# Editing a nanobody against FlgN

The target is flagellar protein FlgN from Anaerosalibacter massiliensis.

Target sequence: MVTFKEELMRILEKQLDLLINLDRVVVEKTELIIDNDVDRLNEMITKEERLIDKIASLELEREHLLDSWGITKEMPLSTIISEMPGEKKDIEILREKLCNILISIDEKNKTNNFLIKDSLEWIEFNLNLMTNATTPYIYGNENKKTSSKNNFFDRQV

Starting nanobody, numbered sequentially along the chain: QVQLQESGGGLVQAGGSLRLSCAASGSTSGITLMGWYRQAPGKQRELLASIFKSGVTSYADSVKDRFTISRDNAKNTVYLQINSLKPEDTAVYYCNSGAADEGDELHPYWGQGTQVTVSS

The predicted pose of the binder on its target:
Amino acid sequence: MVTFKEELMRILEKQLDLLINLDRVVVEKTELIIDNDVDRLNEMITKEERLIDKIASLELEREHLLDSWGITKEMPLSTIISEMPGEKKDIEILREKLCNILISIDEKNKTNNFLIKDSLEWIEFNLNLMTNATTPYIYGNENKKTSSKNNFFDRQV
Amino acid sequence: QVQLQESGGGLVQAGGSLRLSCAASGSTSGITLMGWYRQAPGKQRELLASIFKSGVTSYADSVKDRFTISRDNAKNTVYLQINSLKPEDTAVYYCNSGAADEGDELHPYWGQGTQVTVSS
Repeated sequence: MVTFKEELMRILEKQLDLLINLDRVVVEKTELIIDNDVDRLNEMITKEERLIDKIASLELEREHLLDSWGITKEMPLSTIISEMPGEKKDIEILREKLCNILISIDEKNKTNNFLIKDSLEWIEFNLNLMTNATTPYIYGNENKKTSSKNNFFDRQV
Repeated sequence: QVQLQESGGGLVQAGGSLRLSCAASGSTSGITLMGWYRQAPGKQRELLASIFKSGVTSYADSVKDRFTISRDNAKNTVYLQINSLKPEDTAVYYCNSGAADEGDELHPYWGQGTQVTVSS
């Protein structure tokens, strides 16, 4: 019989693995933005989106697990852990690892957003020199999409 | 084993209030968590509120301003106060409990439900 703690840890461990991969993807994006390598940047954005979708699917699994045990999805993970019976050290370590990787991703994502903004300003400047300026629509969509999905990275982990 | 019995449902006019009760019996010493769900016709069951033995509560965003969960540990009873009722609150309301066994394993238990009907 699989316990609530065992199932919760299984889901969180899978999320951690995907978040570690996402952290690496975000680092690779930074290099591609600096190198202005649009083709490889687009490939990396696609990889990032697939990882985010997998993480979102696991978050839905976690929500369904919590729901089956009468825990609302709004309950912070730290509160869930403190209310558990039995030994808690292993799941607390996992929570800390999740918090640390989320902070790391957030910091690197802010860097990437800054670098993308500089690139858009450079493109706009050059388009204005051509005397028929248009706003590049493609460049901003990832940041808006990421902002929409940042609700998954609830600060209360 | 834990047995849960809901009561307090019924017919109420929109804008009214009800207080639902869920009494636990059986091996109740291991009860750590109690909560309320509802299921409207043709819809999936929805978690509304939960309360730990410690008194820590959580609410679904859809109901947090209108519903209040409380518990009386001496009576092994959890209550759901439902205010400002709307026709869309019409559903069967279920009590759920998480209870730890002697091995500290949590097990879920369900009541049979109580009907709440809100007339417009």

All structures and binding effects here are computed and would need experiments to confirm them.

## Trial 1

Binder Leu33, in CDR1, rests against target Gly70 and Ile71. How would you characterise the predicted outcome of p.Leu33Asn?

Result: Improved predicted binding, making this the running best. Asn33 hydrogen-bonds to the backbone of target Trp69, and binder Phe52 gains contact with target Ile71. An amide probably suits this exposed backbone better than a hydrocarbon does.

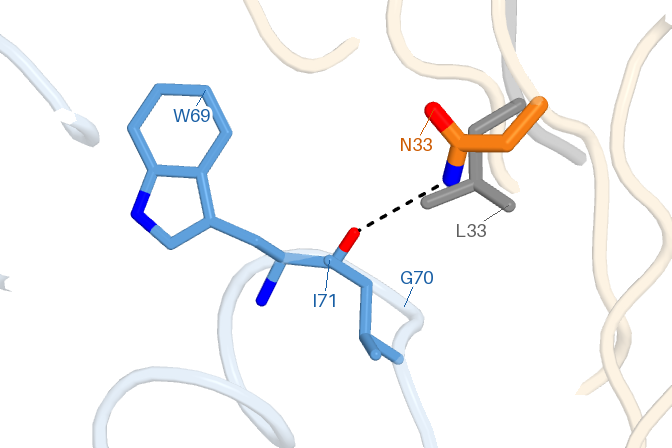
The p.Leu33Asn edit beside target Trp69, Gly70 and Ile71, with the old side chain gray, the new orange and target residues blue. Throughout, dashed lines are the polar contacts of just the one model drawn; the text follows the consensus of the predictions, so the two can differ.

## Trial 2

Binder Thr57 (CDR2) grazes target Met75, while Pro108 (CDR3) lies against target Trp69. Does modelled binding survive p.Thr57Asn and p.Pro108Val intact?

Result: Yes, essentially intact, and neither edit is kept. Asn57 stays peripheral and Val108 still meets target Trp69, suggesting that one small nonpolar residue can replace another there.

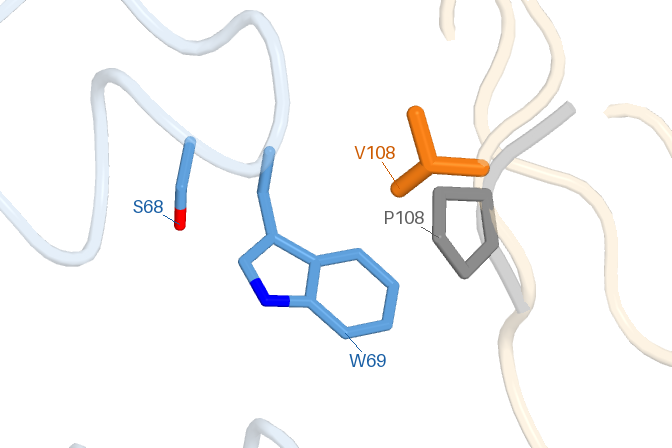
The p.Pro108Val edit beside target Ser68 and Trp69.

## Trial 3

In CDR2, binder Phe52 contacts target Ile71, Met75 and Glu83, and Ser54 hydrogen-bonds to that glutamate. Do p.Phe52Ile and p.Ser54Arg leave the target bound more firmly in the model than the running best does?

Result: No, far less firmly, with no reliable bound structure predicted. Losing the ring or the short hydroxyl side chain could be responsible, but the pair cannot be separated.

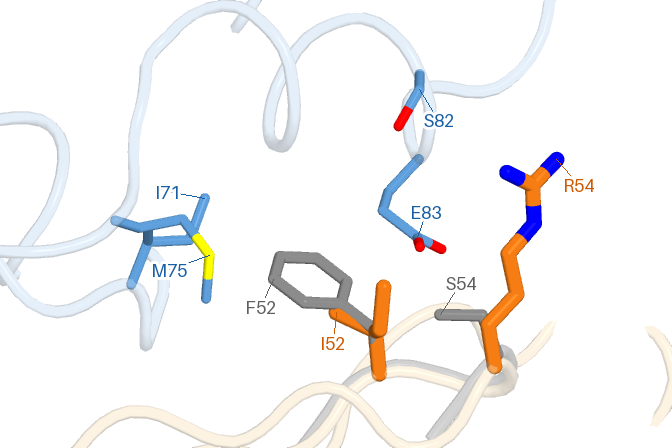
The p.Phe52Ile and p.Ser54Arg edits, overlaid on the earlier pose near target Ile71, Met75 and Glu83.

## Trial 4

Binder Ser50, in CDR2, hydrogen-bonds to the backbone of target Gly70. What binding outcome would you predict for p.Ser50Asp?

Result: Greatly impaired predicted binding, without a dependable model of the complex. Aspartate probably brings an unwelcome charge against the target's loop.

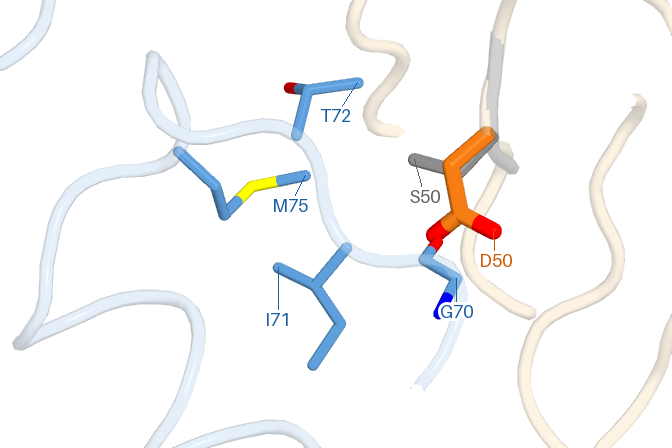
The p.Ser50Asp edit, overlaid on the earlier pose near target Gly70, Ile71 and Thr72.

## Trial 5

Binder Lys53, in CDR2, only brushes target Glu83. Does computed binding survive p.Lys53Ile intact?

Result: No, it is predicted to weaken sharply, and the binder's placement becomes uncertain. So faint a contact hardly explains this, though charge attraction or CDR2 shape may matter.

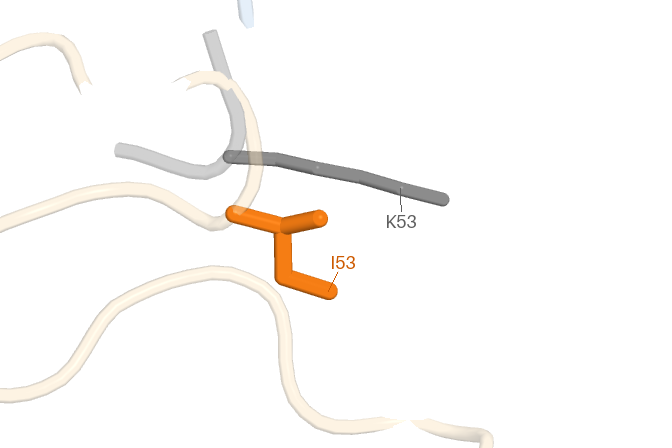
The p.Lys53Ile edit, with no target residue near enough to draw.

## Trial 6

Binder Leu106, in CDR3, leans on target Trp69. Is the target expected to be held more firmly with p.Leu106Pro?

Result: No, less firmly in the model. Pro106 meets target Met1 instead, and binder Asp104 loses target Pro85 and Gly86. Proline's constrained backbone may reshape CDR3.

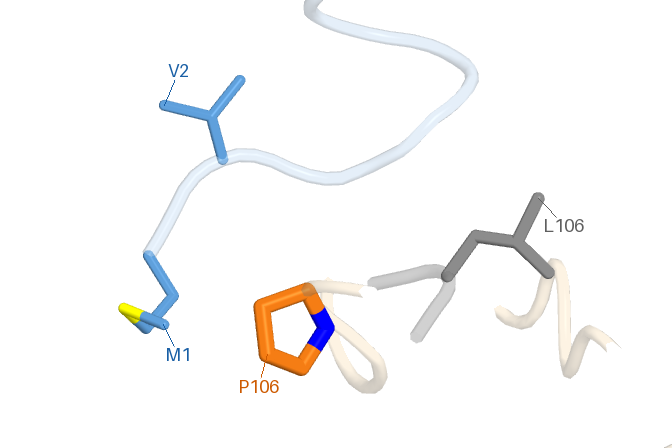
The p.Leu106Pro edit near target Met1 and Val2, with the old binder overlaid on the new pose.

## Trial 7

Binder Phe52 sits against target Ile71, Met75 and Glu83. How would you characterise the predicted effect of p.Phe52Trp?

Result: Severely impaired predicted binding, with no trustworthy arrangement of the partners. The larger ring system may not fit where phenylalanine does.

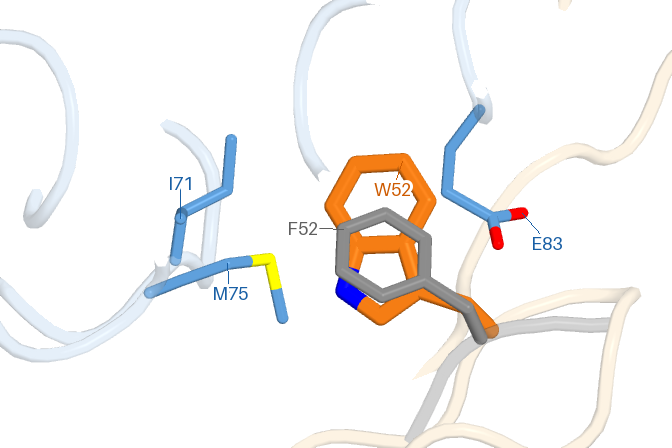
The p.Phe52Trp edit beside target Ile71, Met75 and Glu83.

## Trial 8

Binder Ser58, in CDR2, hydrogen-bonds to target Thr72 and also contacts Met75. Does modelled binding come through p.Ser58Gly intact?

Result: Yes, and it is predicted to improve, giving a new running best. Gly58 only skims the target, but binder Ser50 gains a hydrogen bond to target Thr72's backbone, and Phe52 reaches target Thr79. Removing the side chain may let CDR2 settle closer.

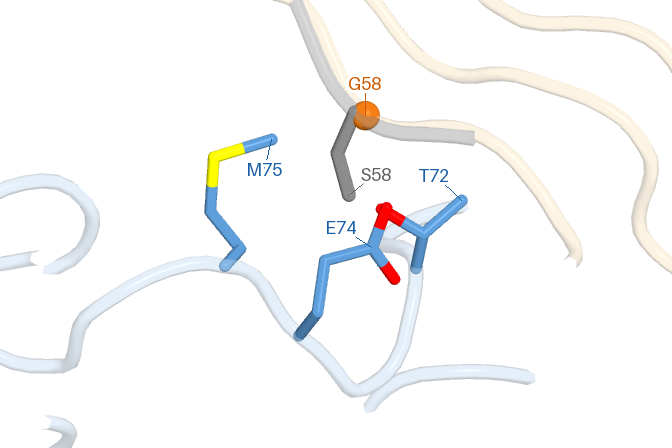
The p.Ser58Gly edit beside target Thr72, Glu74 and Met75.

## Trial 9

Binder Gly58 lightly touches target Thr72, Glu74 and Met75. Does p.Gly58His give a firmer predicted hold than the running best has?

Result: No, a far weaker predicted hold, and no convincing complex emerges. A ring probably crowds this close approach.

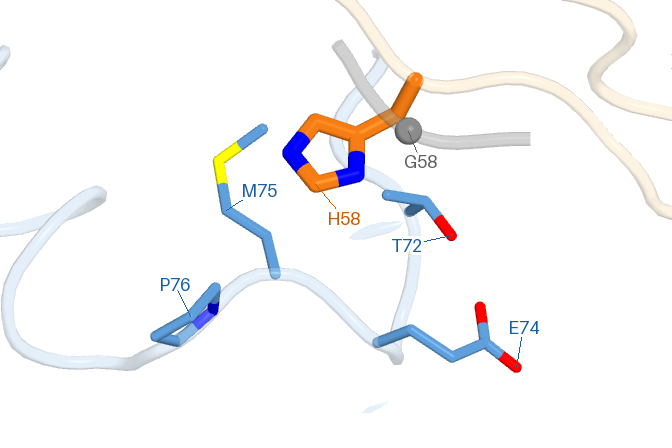
The p.Gly58His edit beside target Thr72, Glu74, Met75 and Pro76.

## Trial 10

In CDR3, binder Asn96 grazes target Trp69 and Gly70, while Leu106 contacts target Trp69 and Pro85. What outcome would you predict for p.Asn96Phe with p.Leu106Tyr?

Result: Improved predicted binding, and both edits join the running best. Phe96 packs against target Trp69 and Gly70, while Tyr106 adds target Met84 to leucine's contacts. The rings plausibly cover this nonpolar patch more fully, although neither can take sole credit.

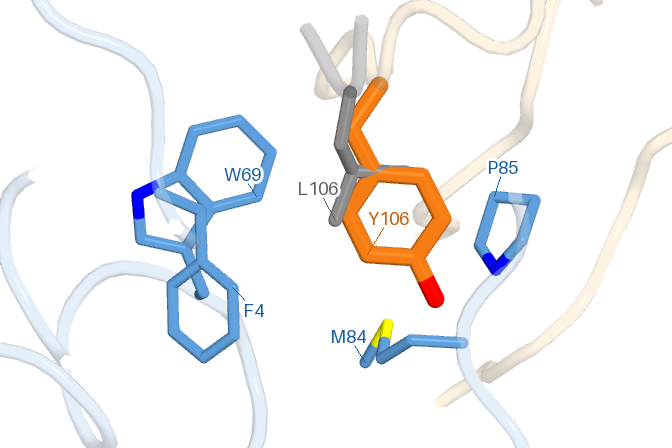
The p.Leu106Tyr edit beside target Phe4, Trp69, Met84 and Pro85.

## Trial 11

Binder Ser50 now hydrogen-bonds to both the backbone and side chain of target Thr72. Does computed binding survive p.Ser50Asp in this setting?

Result: No, predicted binding falls steeply, with no reliable placement of the binder. A small neutral hydroxyl again seems to suit this site better than a carboxylate.

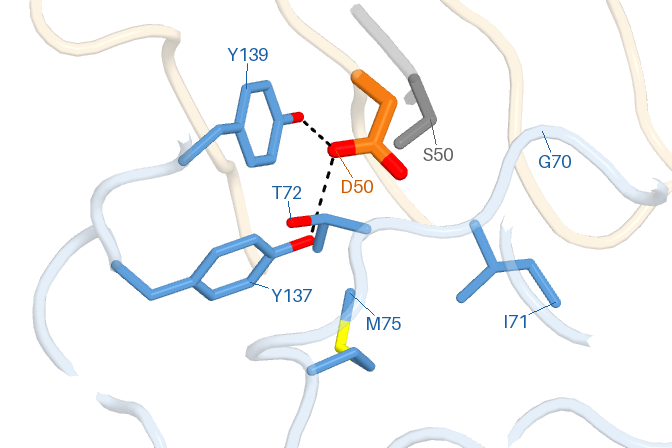
The p.Ser50Asp edit beside target Gly70, Ile71, Thr72 and Met75.

## Trial 12

Binder Thr32 (CDR1) brushes target Glu83, Met84 and Pro85, and Tyr106 contacts target Trp69, Met84 and Pro85. Do p.Thr32Val and p.Tyr106Leu tighten the modelled hold?

Result: No, the predicted hold is about as firm, so the running best stands. Val32 settles against target Pro85, and Leu106 against target Phe4 and Trp69. Tyrosine may be dispensable, or valine may compensate for its loss.

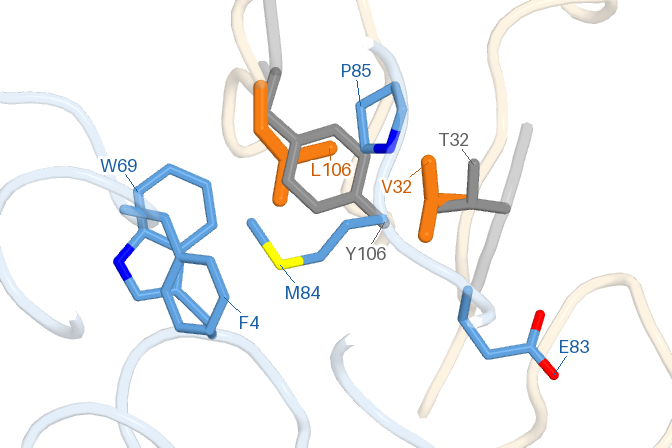
The p.Tyr106Leu and p.Thr32Val edits near target Phe4, Trp69, Met84 and Pro85.

## Trial 13

Binder Ser50 hydrogen-bonds to target Thr72, while Tyr106 spans target Trp69, Met84 and Pro85. How would you characterise the predicted outcome of p.Ser50Asp with p.Tyr106Leu?

Result: Greatly impaired predicted binding. Asp50 presses against target Gly70, Ile71 and Thr72, keeping the backbone hydrogen bond but losing the side-chain one. Leu106 retains only target Trp69. Aspartate is the likelier cause, since it is damaging alone, perhaps because burying its charge is costly.

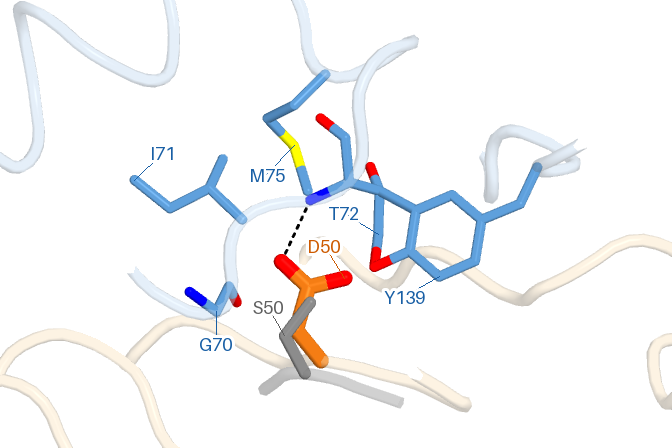
The p.Ser50Asp edit beside target Gly70, Ile71, Thr72 and Met75.

## Trial 14

Binder Gly98, in CDR3, makes no consistent contact with the target. Does modelled binding survive p.Gly98Leu intact?

Result: No, it is predicted to weaken. Leu98 reaches target Trp69, and binder Asn33 gains a hydrogen bond to target Gly70's backbone, so the contacts do not explain the decline. CDR3 may need glycine's flexibility.

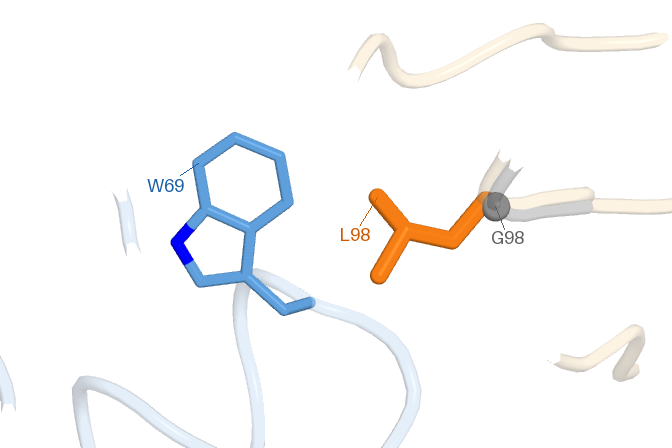
The p.Gly98Leu edit beside target Trp69.

## Trial 15

Binder Lys53 sits at the fringe of target Glu83. Is the target expected to be bound more firmly with p.Lys53Arg?

Result: No, about as firmly in the model, and lysine stays. Arg53 likewise just grazes the glutamate. Given the isoleucine result, a long, positively charged side chain may be what matters.

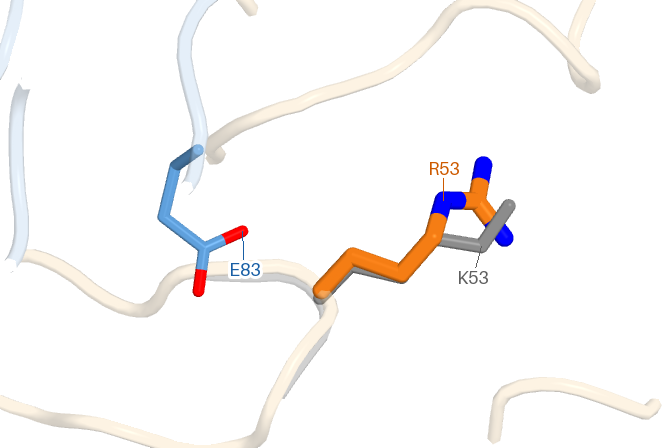
The p.Lys53Arg edit beside target Glu83.

## Trial 16

Binder Gly58 skims target Thr72 and Met75. What outcome would you predict for p.Gly58His alongside Phe96 and Tyr106?

Result: Severely impaired predicted binding. His58 lodges against target Thr72 and Met75, but binder Leu47 loses target Asp67, and Phe52 loses target Ile71 and Thr79. The ring appears to wedge the surfaces apart.

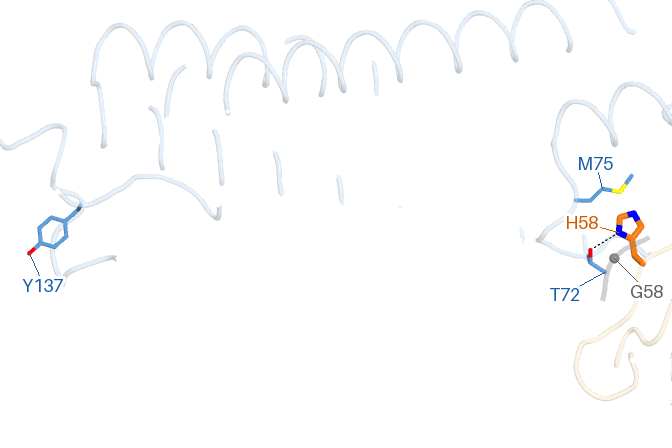
The p.Gly58His edit beside target Thr72, Met75 and Tyr137.

## The overall best design

The design from trial 10 carries p.Leu33Asn, p.Ser58Gly, p.Asn96Phe and p.Leu106Tyr. It is predicted to bind far better than the starting nanobody, with moderate confidence in its modelled interface.

Final sequence: QVQLQESGGGLVQAGGSLRLSCAASGSTSGITNMGWYRQAPGKQRELLASIFKSGVTGYADSVKDRFTISRDNAKNTVYLQINSLKPEDTAVYYCFSGAADEGDEYHPYWGQGTQVTVSS

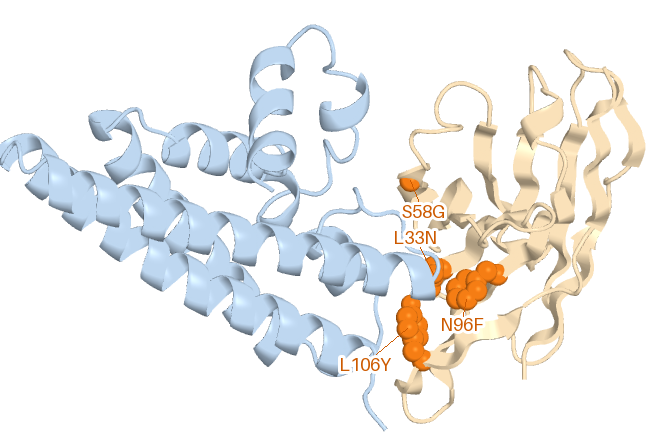
The whole final complex, with the target pale blue, the binder pale orange and side chains that differ from the start as orange spheres.

## What this target wants from a binder

The predictions favor neutral hydrogen-bonding groups along the target's Trp69 to Thr72 stretch, supplied by binder Asn33 and Ser50. Framework Tyr37 and Leu47 and CDR2 Ser54 also hold the modelled interface, though none is tested alone.

They favor phenylalanine at binder position 52, against target Ile71, Met75 and Thr79, with glycine at 58 leaving room and lysine or arginine at 53. Around target Trp69, they favor nonpolar cover from binder Phe96, Tyr106 and Pro108, with some apparent latitude at the last two.

In the binder, the predictions argue against aspartate at 50, tryptophan at 52, isoleucine at 53, histidine at 58, leucine at 98 and proline at 106. An added contact seems worthwhile only when the surrounding fit is preserved.